Student: The target is the mitochondrial 10 kDa heat shock protein: MAFRGFLPMMNRCLVRRAVAETKTAGGIMLPETSQSKLNIGEVLAIGEGQRVENGSLIPMSVSVGEKVLLPEFGGSEIELEGEKFMLYRDLDFLGKFH

The starting antibody Fv, numbered sequentially along its heavy (H:) and light (L:) chains, is: VH: QVQLQESGPGLVKPSETLSLTCTVSGFSISSKYLHWVRQAPGKGLEWLGVIVPGGITDYNTPFTSRLTISVDTSKNQFSLKLSSVTAADTAVYYCARGDSLVLDHWGQGTLVTVSS VL: EIVLTQSPDFQSVTPKEKVTITCRASQSVGGKLHWYQQKPDQSPKLLIKHTSTLLSGIPSRFSGSGSGTDFTLTINSLEAEDAATYYCQQGHRLQATFGQGTKLEIK

Here is the predicted structure of the unmutated complex.
């Protein structure tokens, strides 16, 4: 059971980096020089948001299943049951796709 | 074209393991979120858990110690095992395909009765 | 856990009337609020995703609105075939949760 034991706190998000697709629709392998260098992740888990001094909750800017553009640097790598994931704050994402 | 169909025993004895299989067609099982949802007679829908592409699972909190969801990509199937069942686990069990957490296609459901 | 509370639990409605069902979330779910219809002895069917996006093949008399914590499903002119139980569901955070359901009957 992979995620049950880990809940991101506050405004943090558990992210899996996307694996670049190296094949065309016809199954032809693309040259590595044509691969995108975009740092894309899928949001797998989110915290409930950050509370401010008056007890109000700042809502999360992303939801589970969304694809996000990740910054080149930052984030924390964590390993859960032998698989590597990234931990970011929602404000660290550069944008959302789709 | 997208179809999901639950299968498994309709009667399970208390304390045993409820085991169901969902057979899918019309999409690649490895590309979608795959959910289990149940509905006790006369009651509402209860989300049980999901398996995400890559085999990562998440379960509804009351079920974390009893529930296992797994996938068999070679058979285009995914399964549910719920251990240590009681009469409270009697329900119609649905499998569903998720566009993430949007359950856009559902199986027809299978009634599982937990009884001596 | 995000709790969804629907209102009303039950409503008996005359055909051609407007029906409004509400869903309130215990915390913000953004726009990730979905509506399902379940007719007797049938599986649930997705009607509306992401608050207001009607699925293909769903009659235009159905609409959804809301934001944050307060959401509404509207049937502008009820038809006999709309007798069913309706559920809201949030897809913002795991674990996904459903409202308790709203049963509509035709008078």
């Amino acid at each position: 059971m992979a995620f049950r034991g880990f809940l991101p706190m506050m405004n943090r998000c558990l992210v899996r980096r996307a694996v670049a697709e190296t094949k065309t629709a016809g199954g032809i392998m693309l040259p590595e020089t044509s691969q995108s260098k975009l740092n894309i992740g899928e949001v797998l888990a989110i915290g409930e948001g950050q509370r401010v001094e008056n007890g109000s909750l700042i809502p999360m800017s992303v939801s589970v299943g969304e694809k996000v553009l990740l910054p080149e640097f930052g984030g924390s790598e964590i390993e859960l049951e032998g698989e590597k994931f990234m931990l970011y704050r929602d404000l660290d994402f550069l944008g959302k796709f789709h | 074209q997208v179809q999901l169909q639950e299968s498994g025993p309709g009667l399970v004895k208390p304390s045993e393991t409820l085991s169901l299989t969902c057979t899918v067609s019309g999409f690649s099982i490895s590309s979608k979120y795959l959910h289990w949802v149940r509905q006790a007679p006369g009651k509402g829908l209860e989300w049980l858990g999901v398996i995400v592409p890559g085999g990562i699972t998440d379960y509804n909190t009351p079920f974390t110690s009893r529930l296992t969801i797994s996938v068999d990509t070679s058979k285009n199937q995914f399964s549910l095992k719920l251990s240590s069942v009681t009469a409270a686990d009697t329900a119609v069990y649905y499998c569903a395909r998720g566009d993430s957490l949007v359950l856009d296609h559902w199986g027809q459901g299978t009634l599982v009765t937990v009884s001596s | 856990e995000i709790v969804l509370t629907q209102s009303p639990d039950f409503q008996s409605v005359t055909p051609k009337e407007k029906v409004t069902i509400t869903c309130r979330a215990s915390q913000s779910v953004g726009g990730k609020l979905h509506w399902y219809q379940q007719k007797p002895d049938q599986s649930p069917k997705l009607l509306i995703k992401h608050t207001s996006t009607l699925l293909s093949g769903i009659p235009s008399r159905f609409s959804g609105s809301g934001s944050g914590t307060d959401f509404t499903l509207t049937i502008n002119s009820l038809e006999a075939e709309d007798a069913a139980t309706y559920y809201c569901q949030q897809g913002h955070r795991l674990q996904a949760t459903f409202g308790q359901g709203t049963k509509l009957e035709i008078k």

Tutor: Every structure and binding outcome here comes from prediction, and none from measurement.

Student: The first step is H:D58->I, at a CDR-H2 aspartate that only grazes the target's F3. Good idea or bad idea for predicted binding?

Tutor: Bad idea; predicted binding drops, and the starting sequence remains the working design. The variant can't be placed reliably on the target, and so faint an original contact doesn't explain the loss.

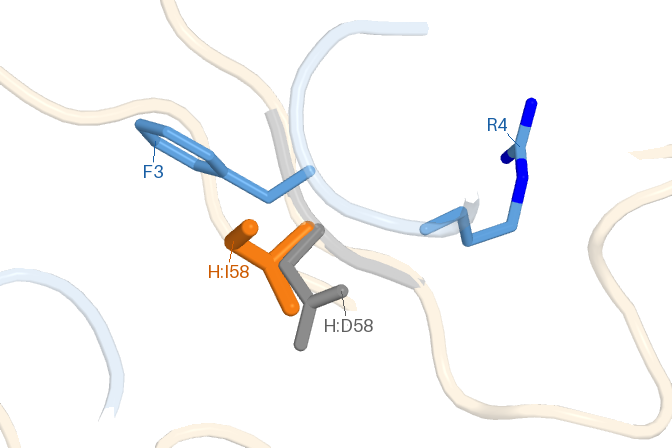
H:D58->I is overlaid on the earlier pose near target F3 and R4, with the old side chain gray, the new one orange and target residues blue. In every panel, a dashed line is a polar contact in that particular model; only those that persist from model to model count as bonds in the text.

Student: Next door, H:T57 hydrogen-bonds to the target's F3, backbone to backbone. Is H:T57->M deleterious in the model?

Tutor: Yes, it is predicted to be deleterious, and its contacts are uncertain. Methionine has the same backbone atoms, so any effect on that bond would be indirect. Perhaps the beta-branched threonine helps keep this stretch extended.

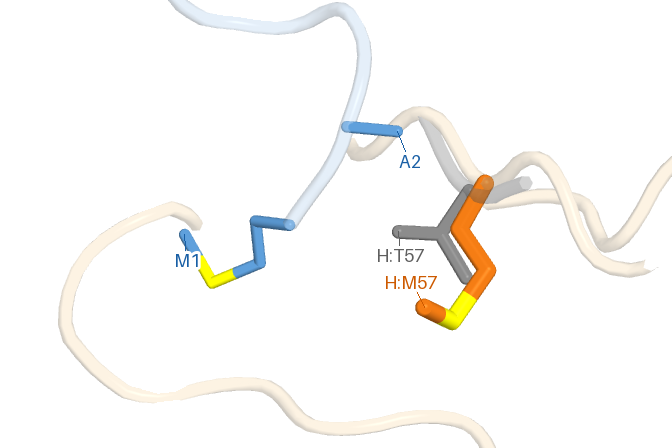
H:T57->M is laid onto the earlier pose beside target M1 and A2.

Student: H:P53, also in CDR-H2, accepts a backbone hydrogen bond from the target's R16. Were the binder to carry H:P53->D, how would it fare?

Tutor: Likely worse than the working design, with no dependable structure to inspect. An acid near arginine sounds attractive, but proline restricts the backbone, and removing it may loosen the turn that presents the carbonyl to R16.

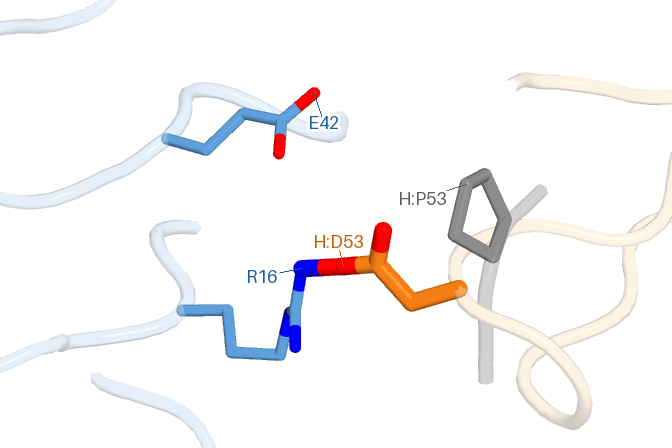
H:P53->D is shown with target R16 and E42.

Student: In the same loop, H:I56 rests against the target's F3, E83 and F85. Is H:I56->Y a good idea or a bad one?

Tutor: A bad one; computed binding falls. Where the tyrosine would sit is unclear, but its long, polar-tipped ring may be a poor fit where a compact hydrocarbon meets the target's phenylalanines.

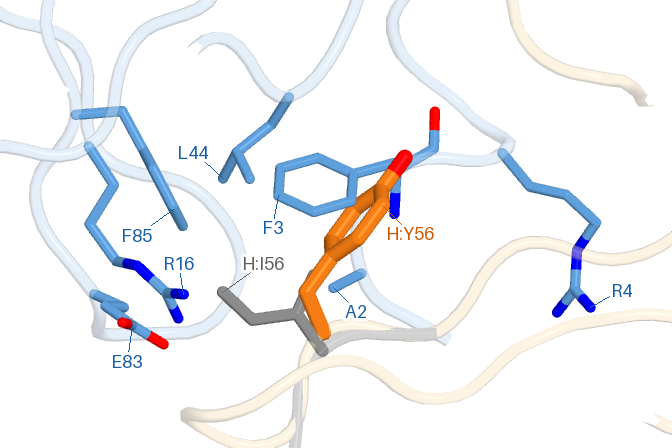
H:I56->Y is superimposed on the earlier pose among target F3, R16, E83 and F85.

Student: Over in CDR-L1, L:Q27 just brushes the target's E48. Is L:Q27->D expected to harm binding?

Tutor: Yes, the prediction is worse. The new contacts are unresolved, though a negative charge placed near that glutamate could plausibly be repelled.

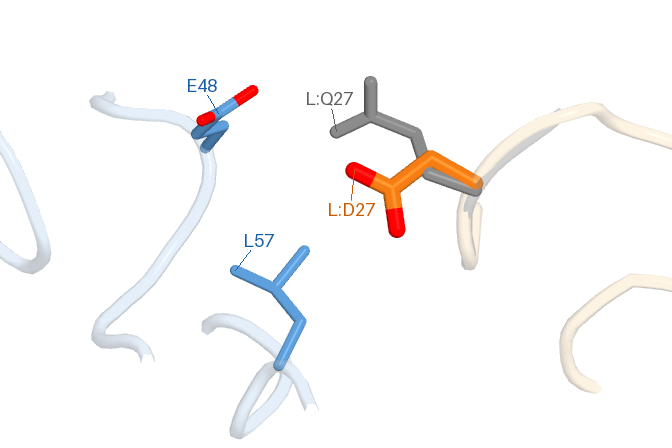
L:Q27->D is overlaid on the earlier pose near target E48 and L57.

Student: Back to H:P53 and its backbone bond with the target's R16. How would a binder with H:P53->A compare?

Tutor: Probably worse than the working design, again without a trustworthy placement. Since small, neutral alanine loses as aspartate does, charge alone is an unlikely explanation. Both results fit a role for proline in shaping the loop.

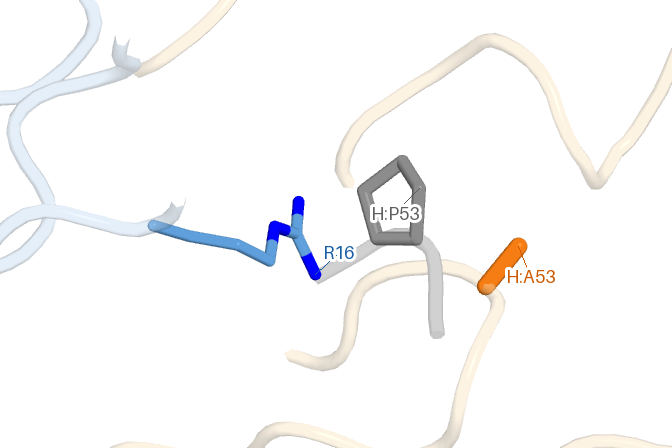
H:P53->A is laid onto the earlier pose beside target R16.

Student: H:Y33 in CDR-H1 lies against the target's E42 and hydrogen-bonds to it. H:Y33->W: good idea or bad?

Tutor: Good idea; predicted affinity rises, and the edit enters the working design. Tryptophan gives up E42 and settles against the target's F3 and V64. Elsewhere, H:D58 now meets the target's A2, and L:Q27 its L57. The broad indole probably buries enough nonpolar surface to outweigh the lost hydrogen bond.

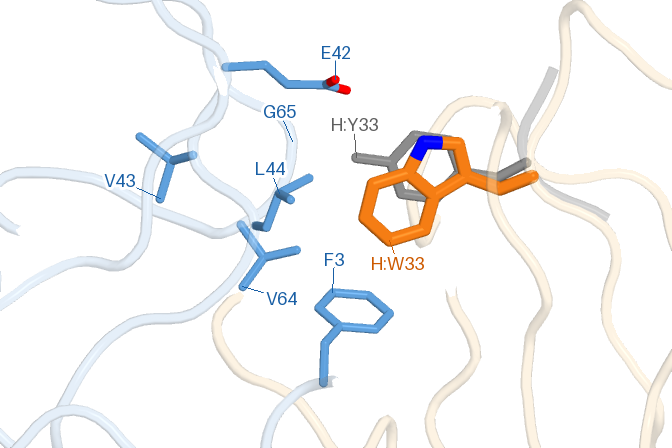
H:Y33->W is shown with target F3, E42, V64 and G65.

Student: With that tryptophan present, H:D58 sits against the target's A2 and F3. Is H:D58->I deleterious in this setting?

Tutor: Yes, severely so in the prediction, and no reliable arrangement emerges. Isoleucine loses in both backgrounds despite those nonpolar neighbors, suggesting that the aspartate's polarity or shape matters.

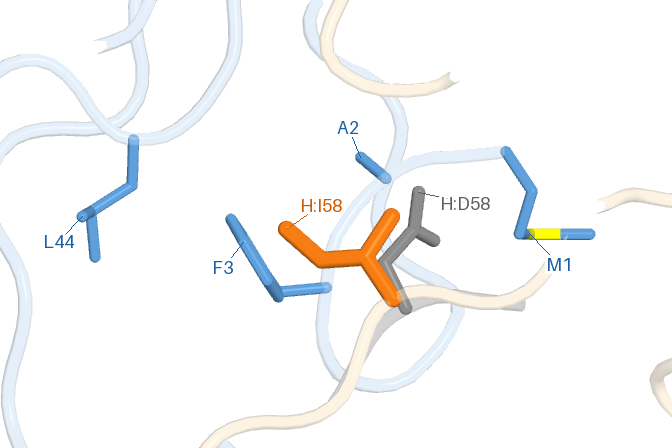
H:D58->I is overlaid on the earlier pose near target M1, A2 and F3.

Student: L:R93 in CDR-L3 hydrogen-bonds to the backbone of the target's I46 and G47, and lies along them and E48. Were it changed by L:R93->T, how would the binder fare?

Tutor: Likely far worse than the working design. The variant's geometry is uncertain, but threonine is probably too short to reach that backbone, and it removes a positive charge beside E48.

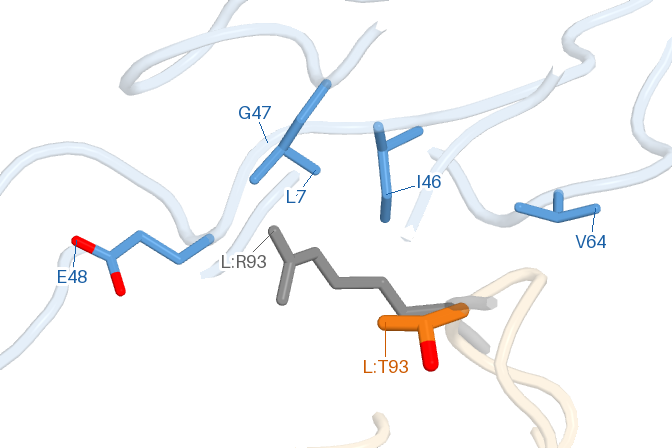
L:R93->T is superimposed on the earlier pose by target I46, G47 and E48.

Student: Its neighbor L:H92 touches the target's I46 and S63, hydrogen-bonds to S63, and pairs backbones with V64. Good idea or bad to make L:H92->F?

Tutor: Bad; modelled binding drops steeply, leaving no credible pose. Phenylalanine keeps a ring but lacks histidine's nitrogens, so losing the bond to S63 is a reasonable suspect.

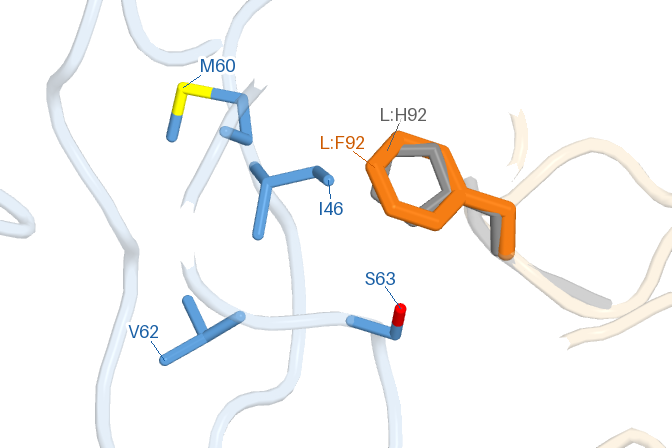
L:H92->F is laid onto the earlier pose among target I46, M60, V62 and S63.

Student: H:I56 now contacts the target's F3, R4 and F85. Is H:I56->L deleterious?

Tutor: No, it is predicted to be advantageous, and it joins H:W33 in the working design. Leucine keeps F3 and F85 but drops R4, while H:D58 loses its packing with the target's A2. No added contact explains the gain. Moving the branch point outward may simply fit the phenylalanines better.

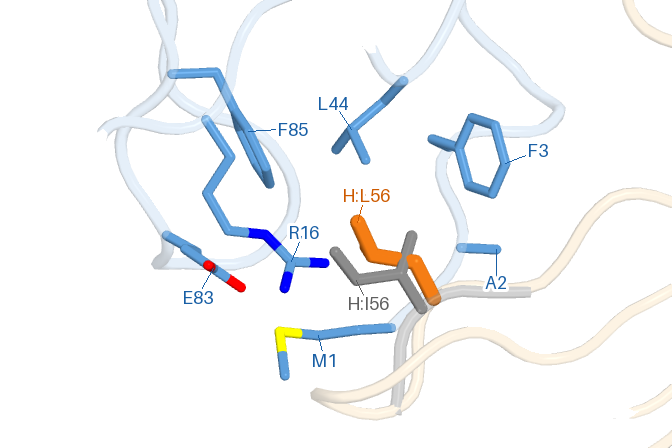
H:I56->L is shown with target F3, R16, E83 and F85.

Student: That leaves H:D58 against the target's F3. How would the binder do with H:D58->F?

Tutor: Likely much worse than the working design. One might hope for ring stacking, but no convincing structure supports it. As with isoleucine, a larger hydrophobic group seems unable to stand in for the small carboxylate.

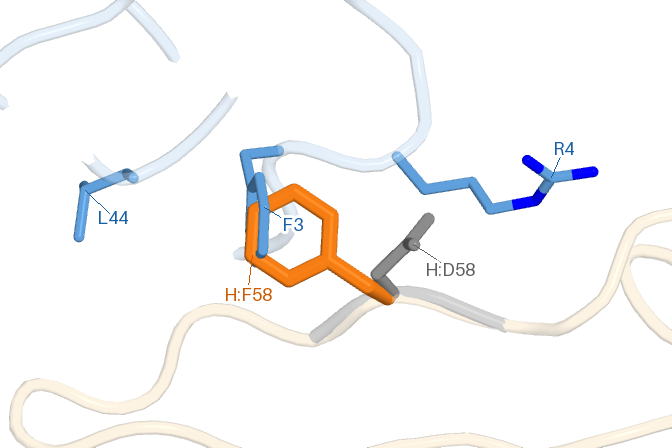
H:D58->F is overlaid on the earlier pose near target F3, R4 and L44.

Student: H:L56 nestles against the target's F3 and F85. Is H:L56->Q a good or a bad idea?

Tutor: A bad idea; expected binding falls sharply. Glutamine still touches both rings and even adds hydrogen bonds to the target's R16 and E83. Those bonds may not repay the cost of stripping water from an amide beside a hydrophobic patch.

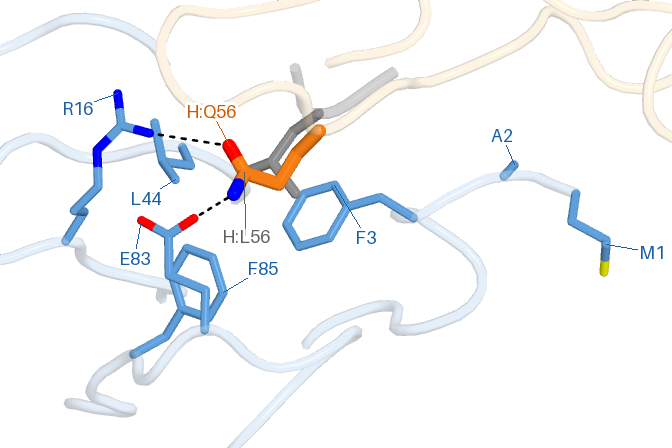
H:L56->Q is shown among target F3, R16, E83 and F85.

Student: L:Q95 in CDR-L3 makes only glancing contact with the target's R4. Does L:Q95->P hurt predicted binding?

Tutor: No, computed binding improves, and the working design takes this edit too. Proline rests on the target's M1, and H:D58 regains its contact with the target's A2. The ring may steady CDR-L3 while offering a nonpolar surface to the methionine.

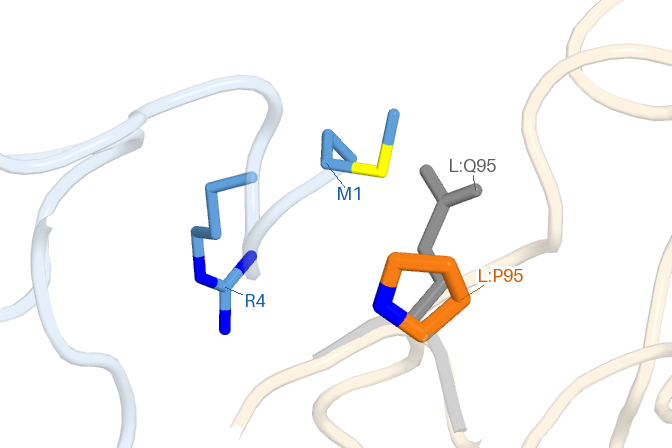
L:Q95->P is shown with target M1 and R4.

Student: H:K32 in CDR-H1 has no lasting contact with the target. Were the binder to carry H:K32->Y, where would it stand?

Tutor: Likely on par with the working design, which keeps its lysine. Tyrosine finds no consistent partner either, which probably explains why such different chemistry matters so little.

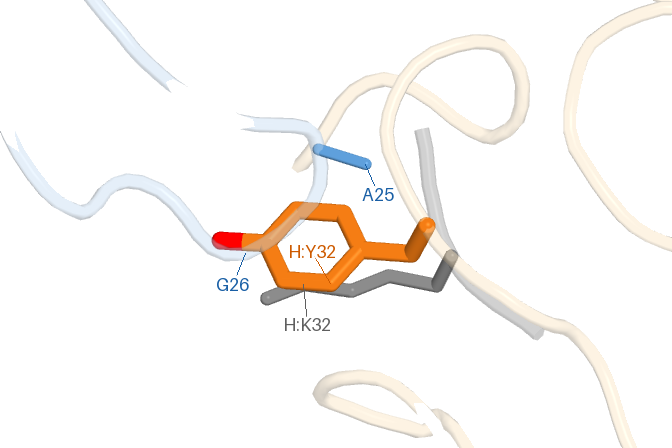
H:K32->Y is shown with target A25 and G26.

Student: L:L94 in CDR-L3 leans on the target's F3 and V64. L:L94->I: good idea or bad?

Tutor: Bad idea; predicted binding drops, so leucine stays. Isoleucine touches the same residues, so the contacts don't explain the difference. Branching closer to the backbone may fit less comfortably here.

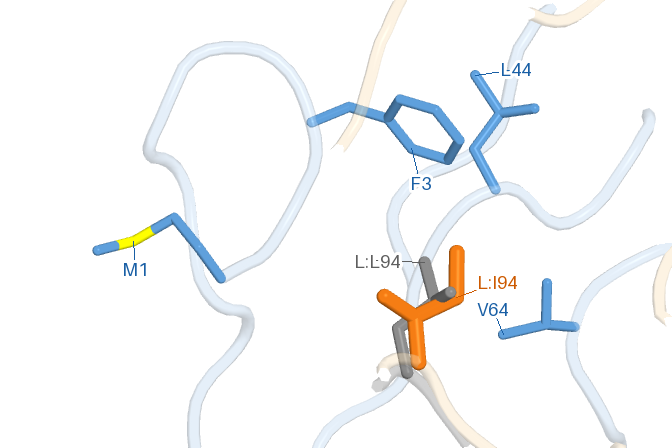
L:L94->I is shown with target M1, F3, L44 and V64.

Student: Which design comes out best overall?

Tutor: The one carrying H:Y33->W + H:I56->L + L:Q95->P. It is predicted to bind far better than the start, with moderate confidence in the modelled interface. Its sequence is: VH: QVQLQESGPGLVKPSETLSLTCTVSGFSISSKWLHWVRQAPGKGLEWLGVIVPGGLTDYNTPFTSRLTISVDTSKNQFSLKLSSVTAADTAVYYCARGDSLVLDHWGQGTLVTVSS VL: EIVLTQSPDFQSVTPKEKVTITCRASQSVGGKLHWYQQKPDQSPKLLIKHTSTLLSGIPSRFSGSGSGTDFTLTINSLEAEDAATYYCQQGHRLPATFGQGTKLEIK

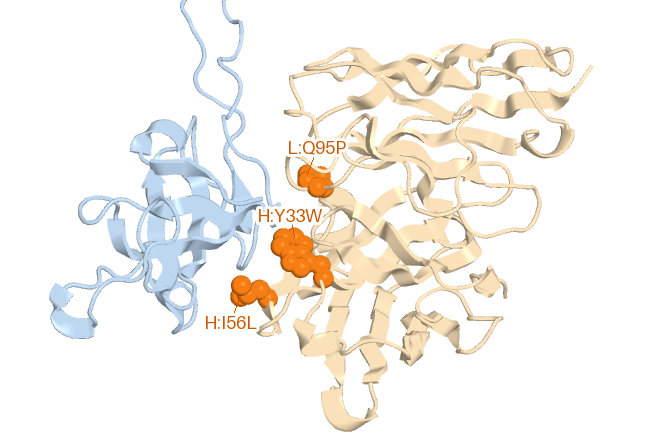
The whole final complex is shown with the target pale blue, the binder pale orange and the side chains that differ from the start as orange spheres.

Student: So what does this target want from a binder?

Tutor: The predictions favor well-fitted nonpolar side chains around the target's F3 and V64. Tryptophan at H:33 and leucine at L:94 reach both, supported by H:V50 and H:V52 on F3 and H:L101 on V64. Leucine is preferred at H:56, against the target's F3, F85 and, in the final model, R4. Proline at L:95 adds contact with the target's M1.

Around that patch, they favor keeping the polar anchors: arginine at L:93 for the backbone of the target's I46 and G47, histidine at L:92 for its S63, and aspartate at H:58, which in the final model hydrogen-bonds to the backbone of its A2. Proline is preferred at H:53, facing the target's R16, and threonine at H:57. L:K32 forms a salt bridge with the target's E66, though no step tests it.

They disfavor hydrophobic replacements at H:58 or L:92, a short side chain at L:93, tyrosine or glutamine at H:56, aspartate at L:27, and isoleucine in place of leucine at H:56 or L:94. Near the target's F3, shape and nonpolar fit appear to count for more than extra hydrogen bonds.